Student: A tyrosine on one of the target's helices, right beside a glutamate, stands out at this site. The protein is gamma-glutamylcyclotransferase from Spirosoma, and the design is a 66-residue minibinder.

Target: MGSRPTHLFVYGTLRVTFTNPAAVQLRQVCQYVGEGLMPGRLYDLGDYPGAIHLPTAHALVHGSVYALLTAPDALLATLDSYEGVNTPPDPADEYRRESVLISLPNQRIDCWVYLYNQAITDQHCIEAGDYVQYLEA

Starting binder: QRRRRRRRRQQMEIFFAALEELGVKDREILISALEAIDEFFDEQDDEDISPEEVRAKTREIVEELQ

Folding the sequences together gives this model.
Amino acid sequence: MGSRPTHLFVYGTLRVTFTNPAAVQLRQVCQYVGEGLMPGRLYDLGDYPGAIHLPTAHALVHGSVYALLTAPDALLATLDSYEGVNTPPDPADEYRRESVLISLPNQRIDCWVYLYNQAITDQHCIEAGDYVQYLEA
Amino acid sequence: QRRRRRRRRQQMEIFFAALEELGVKDREILISALEAIDEFFDEQDDEDISPEEVRAKTREIVEELQ
């Protein structure tokens, strides 16, 4: 497929259950679709998490899937700024935006995902891959 | 770079909070506001923009869109 994703997968503080202003505004400009799973691992970075995509791993990252509506480029530009993603990509960027195939209960959807872009060294692994669950513990 | 990203994130969070406080619900207005605040940040040195300047600019943007 040569088309760009029309969905966004978020696994951190922008997930549907969060009440911070950024998460609230994201829900105003997008349509929540449901919860999804990405093969990969999730790490605690202090104030927010970072995930790596591992397409053959058993480990799963839990997130919320949003449909991008009428002006996806405007929202993606804002999210790129919010996440510090440069154009062109910079190796020093903390995150990079990639298209990833996300599994939902009845479908698989290509989604934009902000993946951690630095080496994993001694960051704490969130074993369940679920940042919401992690914060409740 | 992490310091720069953290400051940008904080500025964006102030913008989002201001939008919420202003009660903007119209999706087209919200999208236009995103475009306007991104343009504002691109034109400015992020290190010089105070929280109150972000709030004031957000109010200005919303007033112009309504």
């Amino acid at each position: 497929m040569g088309s760009r994703p029309t969905h966004l997968f978020v696994y951190g503080t922008l997930r549907v259950t969060f009440t911070n202003p950024a998460a609230v505004q994201l829900r105003q400009v997008c349509q929540y679709v449901g919860e999804g799973l990405m093969p990969g691992r999730l790490y605690d970075l202090g104030d927010y998490p970072g995930a790596i995509h591992l397409p053959t791993a058993h480990a799963l990252v839990h997130g919320s899937v949003y449909a991008l509506l009428t002006a996806p480029d405007a929202l993606l530009a804002t999210l790129d700024s919010y996440e510090g993603v440069n154009t062109p990509p910079d190796p020093a960027d903390e995150y990079r935006r990639e298209s990833v195939l996300i599994s939902l209960p009845n479908q698989r959807i290509d989604c934009w995902v902000y993946l951690y872009n630095q080496a994993i060294t001694d960051q704490h692994c969130i074993e369940a891959g679920d940042y919401v669950q992690y914060l409740e513990a | 770079q992490r310091r720069r990203r953290r400051r940008r994130r904080q500025q964006m969070e102030i913008f989002f909070a201001a939008l919420e406080e202003l009660g903007v619900k119209d999706r087209e207005i919200l999208i236009s506001a995103l475009e306007a605040i991104d343009e504002f940040f691109d034109e400015q040195d992020d290190e010089d923009i105070s929280p109150e300047e972000v709030r004031a600019k957000t109010r200005e943007i919303v007033e112009e869109l309504q």

Tutor: That tyrosine is the target's Y82. Every structure and every change in binding here is a computed prediction, unconfirmed by measurement. Swaps are always in the binder, made on the best design so far, our baseline.

Student: In the binder's first helix, R5 forms salt bridges with target E83 and E94 and lies against Y48. R9 bridges to E83 and hydrogen-bonds to T13 and Y82. Does R5W+R9I help or harm binding?

Tutor: It harms predicted binding greatly. W5 keeps R5's neighbours, but I9 only grazes Y82. Losing the salt bridges to this acidic patch probably matters, though either swap could be responsible.

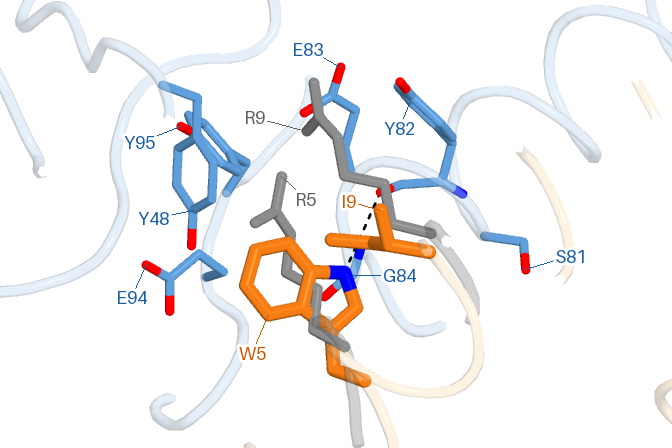
R5W+R9I near target Y48, Y82, E83 and E94, with old side chains gray, new ones orange and target residues blue. Dashes in these pictures mark polar contacts in a single prediction; some don't hold up in repeat predictions, and the text doesn't count them.

Student: M12 rests against target T78 and Y82. In the second helix, L30 touches target Q28 and V29, and E35 touches A74. Does M12F+L30Q+E35V make a weaker binder?

Tutor: No, predicted binding is about unchanged. F12 adds target S81, Q30 hydrogen-bonds to Q28, and V35 hardly reaches the target. Gains and losses may cancel.

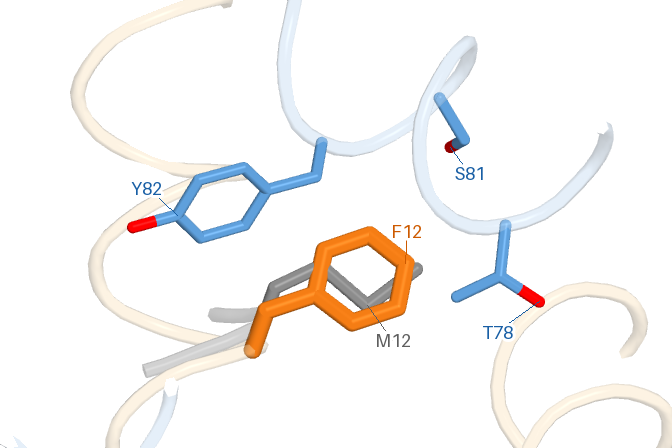
M12F beside target T78, S81 and Y82.

Student: R8 hydrogen-bonds to target S81, and E35 touches A74. Does R8V+E35L compromise binding?

Tutor: Yes, in the prediction. L35 still meets A74, while V8 loses the hydrogen bond and only brushes S81. Valine may be too short, but neither swap is isolated.

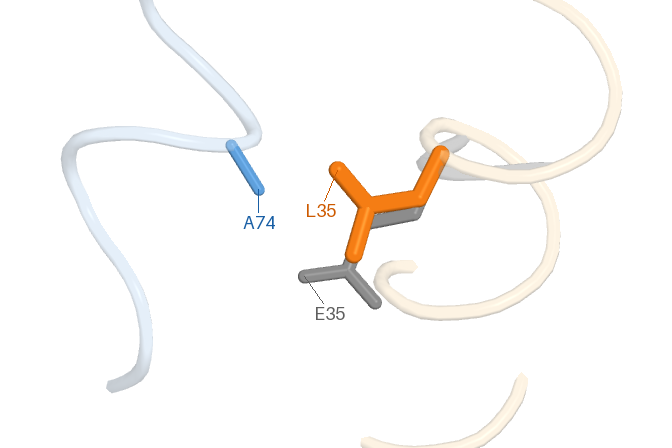
E35L beside target A74.

Student: M12 lies against target T78 and Y82, and D38 hydrogen-bonds to T78. Tell me plainly whether M12L+D38V helps or harms.

Tutor: It helps predicted binding and becomes the baseline. L12 sits against target S81 and Y82, and V38 touches T78 without hydrogen bonds. This helix face may prefer nonpolar partners, since burying an aspartate means stripping away its water. The swaps share the credit.

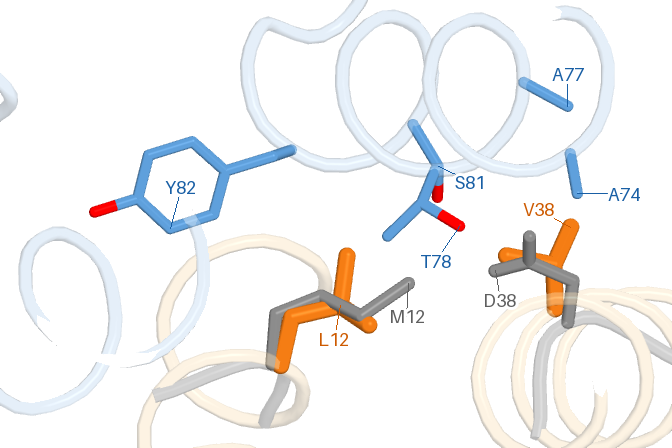
M12L+D38V around target T78, S81 and Y82.

Student: Here R9 touches target Y82 and forms a salt bridge with E83. Does R9I alone weaken binding?

Tutor: Yes, it is predicted to be far weaker. I9 still touches Y82 but cannot pair with E83, which suggests that this position needs arginine's reach and charge.

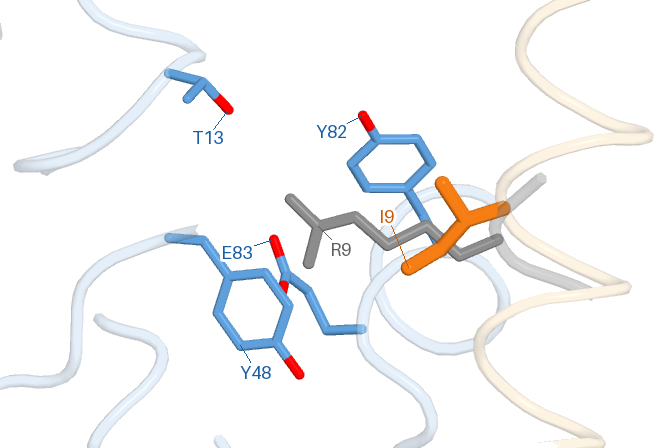
R9I near target T13, Y48, Y82 and E83.

Student: R6 has no steady contact in this baseline, R8 bonds to target S81, and F16 nestles among P21, A22, Q25, T78 and Y82. Does R6I+R8Q+F16L compromise binding?

Tutor: Yes, severely, by prediction. I6 gains target Y48, but Q8 scarcely meets S81, and L16 loses T78 and Y82. Leucine may be too small to span the site, though the other swaps could contribute.

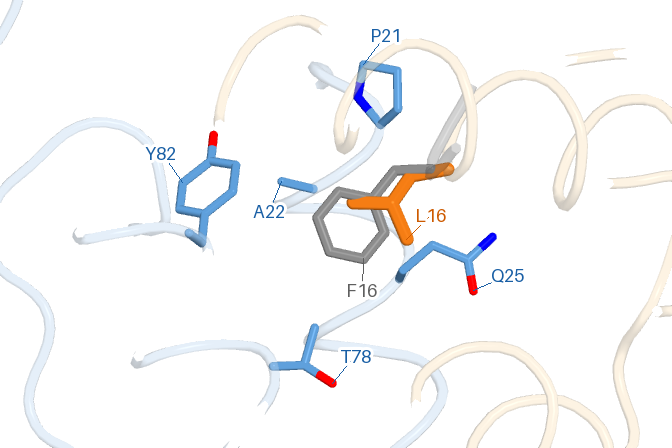
F16L among target P21, A22, Q25, T78 and Y82.

Student: E13 hydrogen-bonds to target Y82, F16 also touches that tyrosine, and E35 meets A74. Does E13I+F16S+E35L help or harm?

Tutor: The predicted harm is large. I13 touches target P21, S16 touches P21 and hydrogen-bonds to Q25, and L35 stays by A74. Both I13 and S16 let go of Y82, a plausible cause.

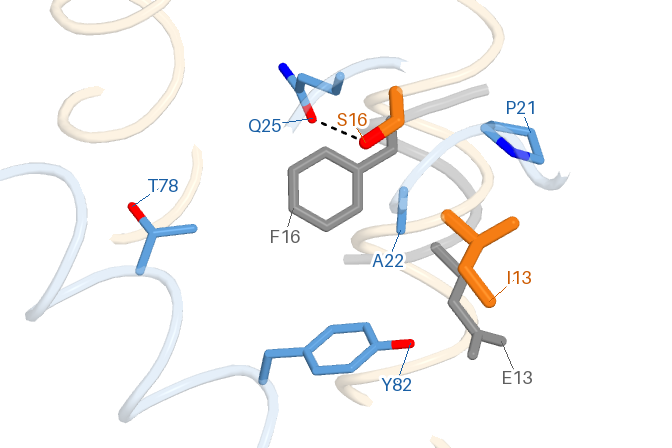
E13I+F16S near target P21, Q25 and Y82.

Student: In this baseline's model R5 only skims target G84, while F16 spans P21 to Y82 and E35 meets A74. Does R5E+F16M+E35L make a weaker binder?

Tutor: Yes, a far weaker one, as modelled. E5 lands near target D93, where like charges should repel. M16 loses T78 and Y82, and L35 keeps A74. Repulsion and the missing ring could both count.

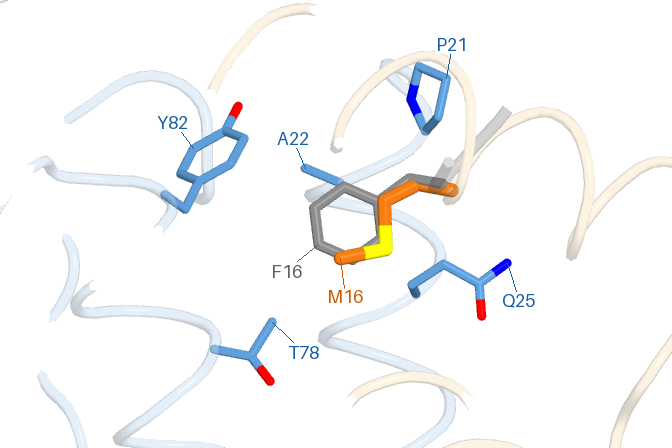
F16M among target P21, A22, Q25, T78 and Y82.

Student: E13 bonds to target Y82, the binder's loop residue K25 grazes target Q28, and I31 rests on V29. Does E13F+K25A+I31R compromise binding?

Tutor: Yes, the predicted loss is large. F13 touches target N20, P21, A22 and Y82 but cannot hydrogen-bond, A25 changes little, and R31 leaves V29 for the backbone of T70. The new contacts apparently fail to replace the old.

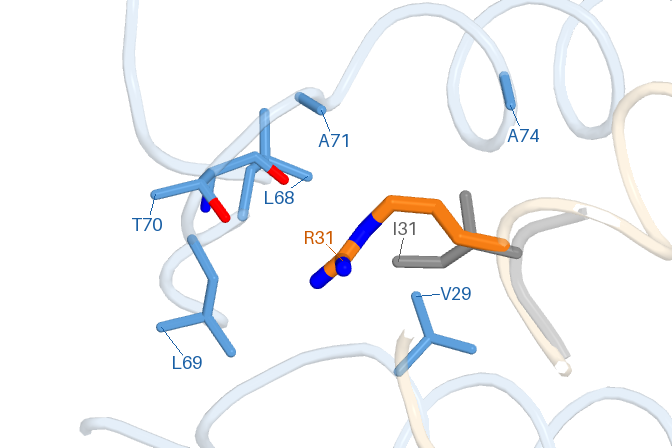
I31R near target V29, T70 and A71.

Student: F16 lies between target P21 and Y82, and E20 lightly brushes P21, V24 and Q25. Does F16Q+E20K help or harm?

Tutor: It harms predicted binding greatly. No reliable bound arrangement emerges, so there are no new contacts to read. A polar glutamine may be a poor substitute for the ring, but E20K could contribute.

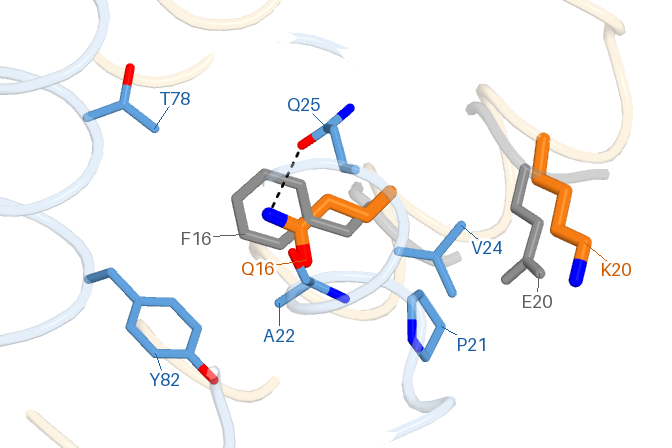
F16Q+E20K near target P21, V24, Q25 and Y82.

Student: R8 bonds to target S81, and L19 touches Q25. Does R8T+L19Y weaken binding?

Tutor: Yes, greatly, in the prediction. T8 touches S81 without the bond, and Y19 stays against Q25. The binder's unchanged F16 loses T78 and Y82, so the swaps may disturb how the helix sits.

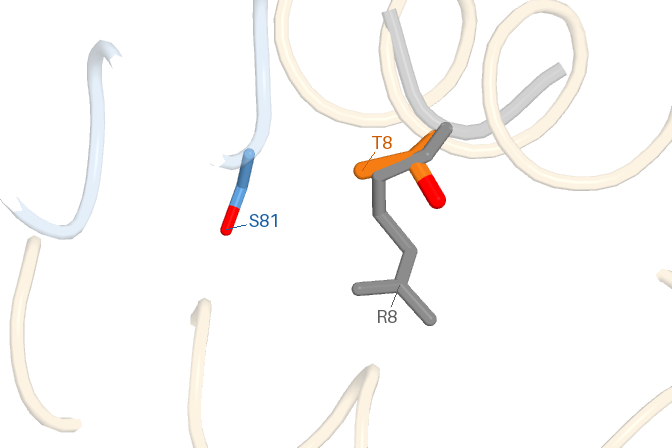
R8T beside target S81.

Student: The binder's K25 hardly reaches target Q28. Does K25E compromise binding?

Tutor: No, it roughly matches the baseline's predicted binding, and the baseline stays. E25 is just as peripheral, which probably explains why reversing the charge is tolerated.

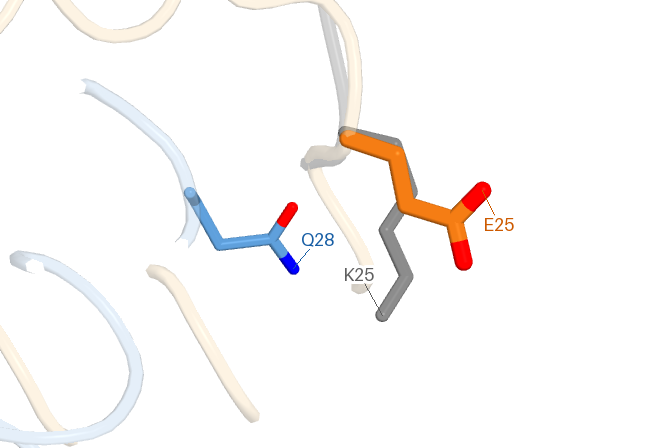
K25E near target Q28.

Student: R6 has no steady partner here. Does R6Y help or harm?

Tutor: Neither, really, by prediction. Y6 only skims target D47 and Y48. As with K25E, the binder's R8 loses its hydrogen bond to S81 without evident cost, so that bond alone probably doesn't explain the earlier losses with swaps at position 8.

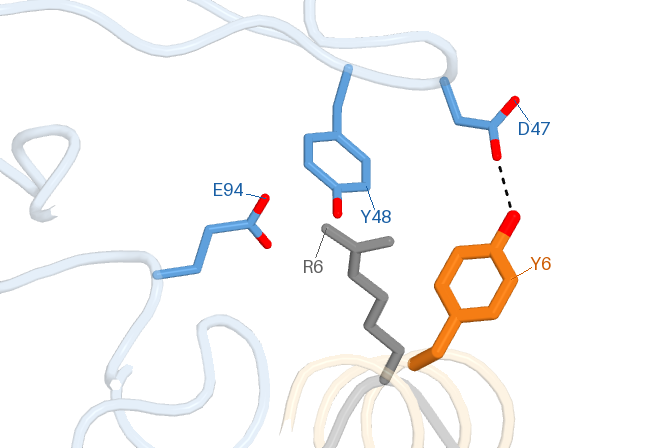
R6Y near target D47, Y48 and E94.

Student: In the second helix, L34 lies against target L75 and T78. Does L34M make a weaker binder?

Tutor: No, a stronger one in the prediction, and it becomes the baseline. M34 keeps T78 and trades L75 for V29, while the binder's R27 gains hydrogen bonds to the backbone of target V29 and T70. Flexible methionine may let this helix settle more closely.

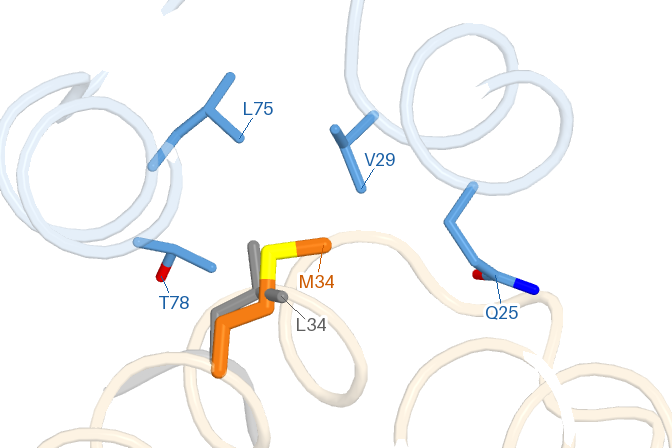
L34M among target Q25, V29, L75 and T78.

Student: In this baseline R5 bridges to target E83 and E94, R9 bridges to E83, and L12 touches S81 and Y82. Does R5Y+R9I+L12G compromise binding?

Tutor: Yes, severely, as computed, and the binder has no dependable placement. R9I was already damaging alone, and glycine removes a side chain and tends to destabilize helices. This says little about Y5 itself.

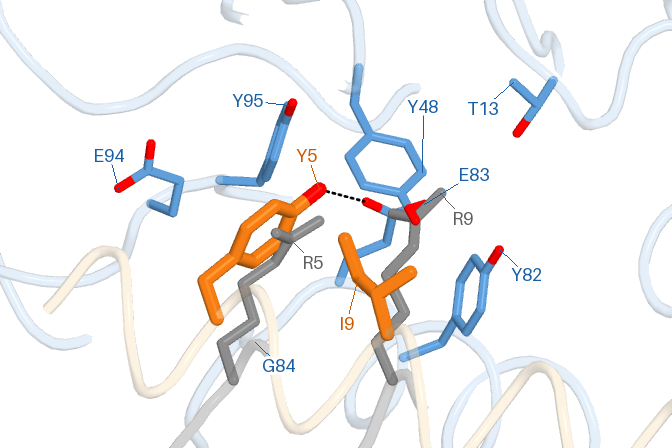
R5Y+R9I near target Y48, Y82, E83 and E94.

Student: Q1 and F41 have no steady target contacts. R5 has its salt bridges and lies along target Y48, E83, G84, E94 and Y95. Does Q1S+R5F+F41L help or harm?

Tutor: It helps predicted binding and becomes the baseline. F5 covers the same residues without salt bridges or hydrogen bonds, so a ring seems to suit this partly aromatic patch. S1 and L41 make no steady contact, but could act indirectly. In hindsight, R9I may account for the loss with R5W+R9I.

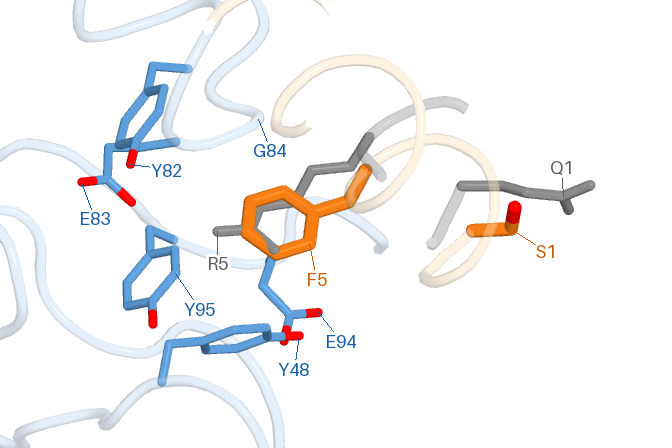
Q1S+R5F, with target Y48, E83, G84, E94 and Y95.

Student: Which design is best overall?

Tutor: That one, carrying Q1S+R5F+M12L+L34M+D38V+F41L. It is predicted to bind far better than the start, with a confidently modelled interface.

Final binder: SRRRFRRRRQQLEIFFAALEELGVKDREILISAMEAIVEFLDEQDDEDISPEEVRAKTREIVEELQ

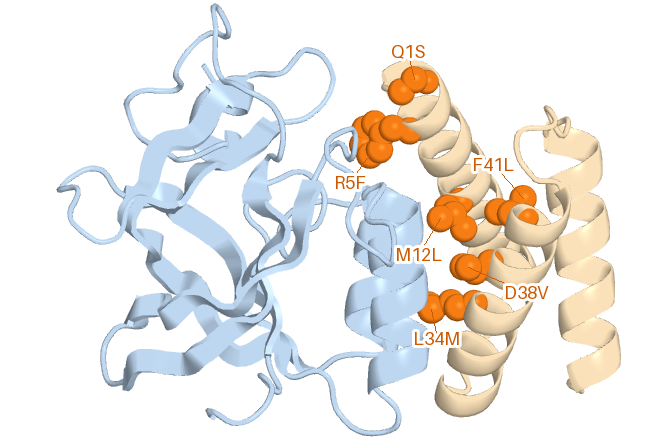
The final complex, with the target pale blue, the binder pale orange and side chains changed from the start as orange spheres.

Student: What does this target want from a binder?

Tutor: On the binder's first helix, the predictions favor R9 paired with target E83, and a ring at 16 spanning P21 to Y82. They also favor keeping E13's hydrogen bond to Y82, with L12 alongside and F5 against Y48 and Y95. On the second helix, they favor nonpolar I31, M34 and V38 along target V29 and T78, with R27 reaching the backbone around T70. Binder positions 6 and 25 look tolerant.

The clearest thing to avoid is isoleucine at 9. Variants that replace R8, E13 or F16, or put an acid at 5, also fare poorly in the predictions, although those swaps always come with others.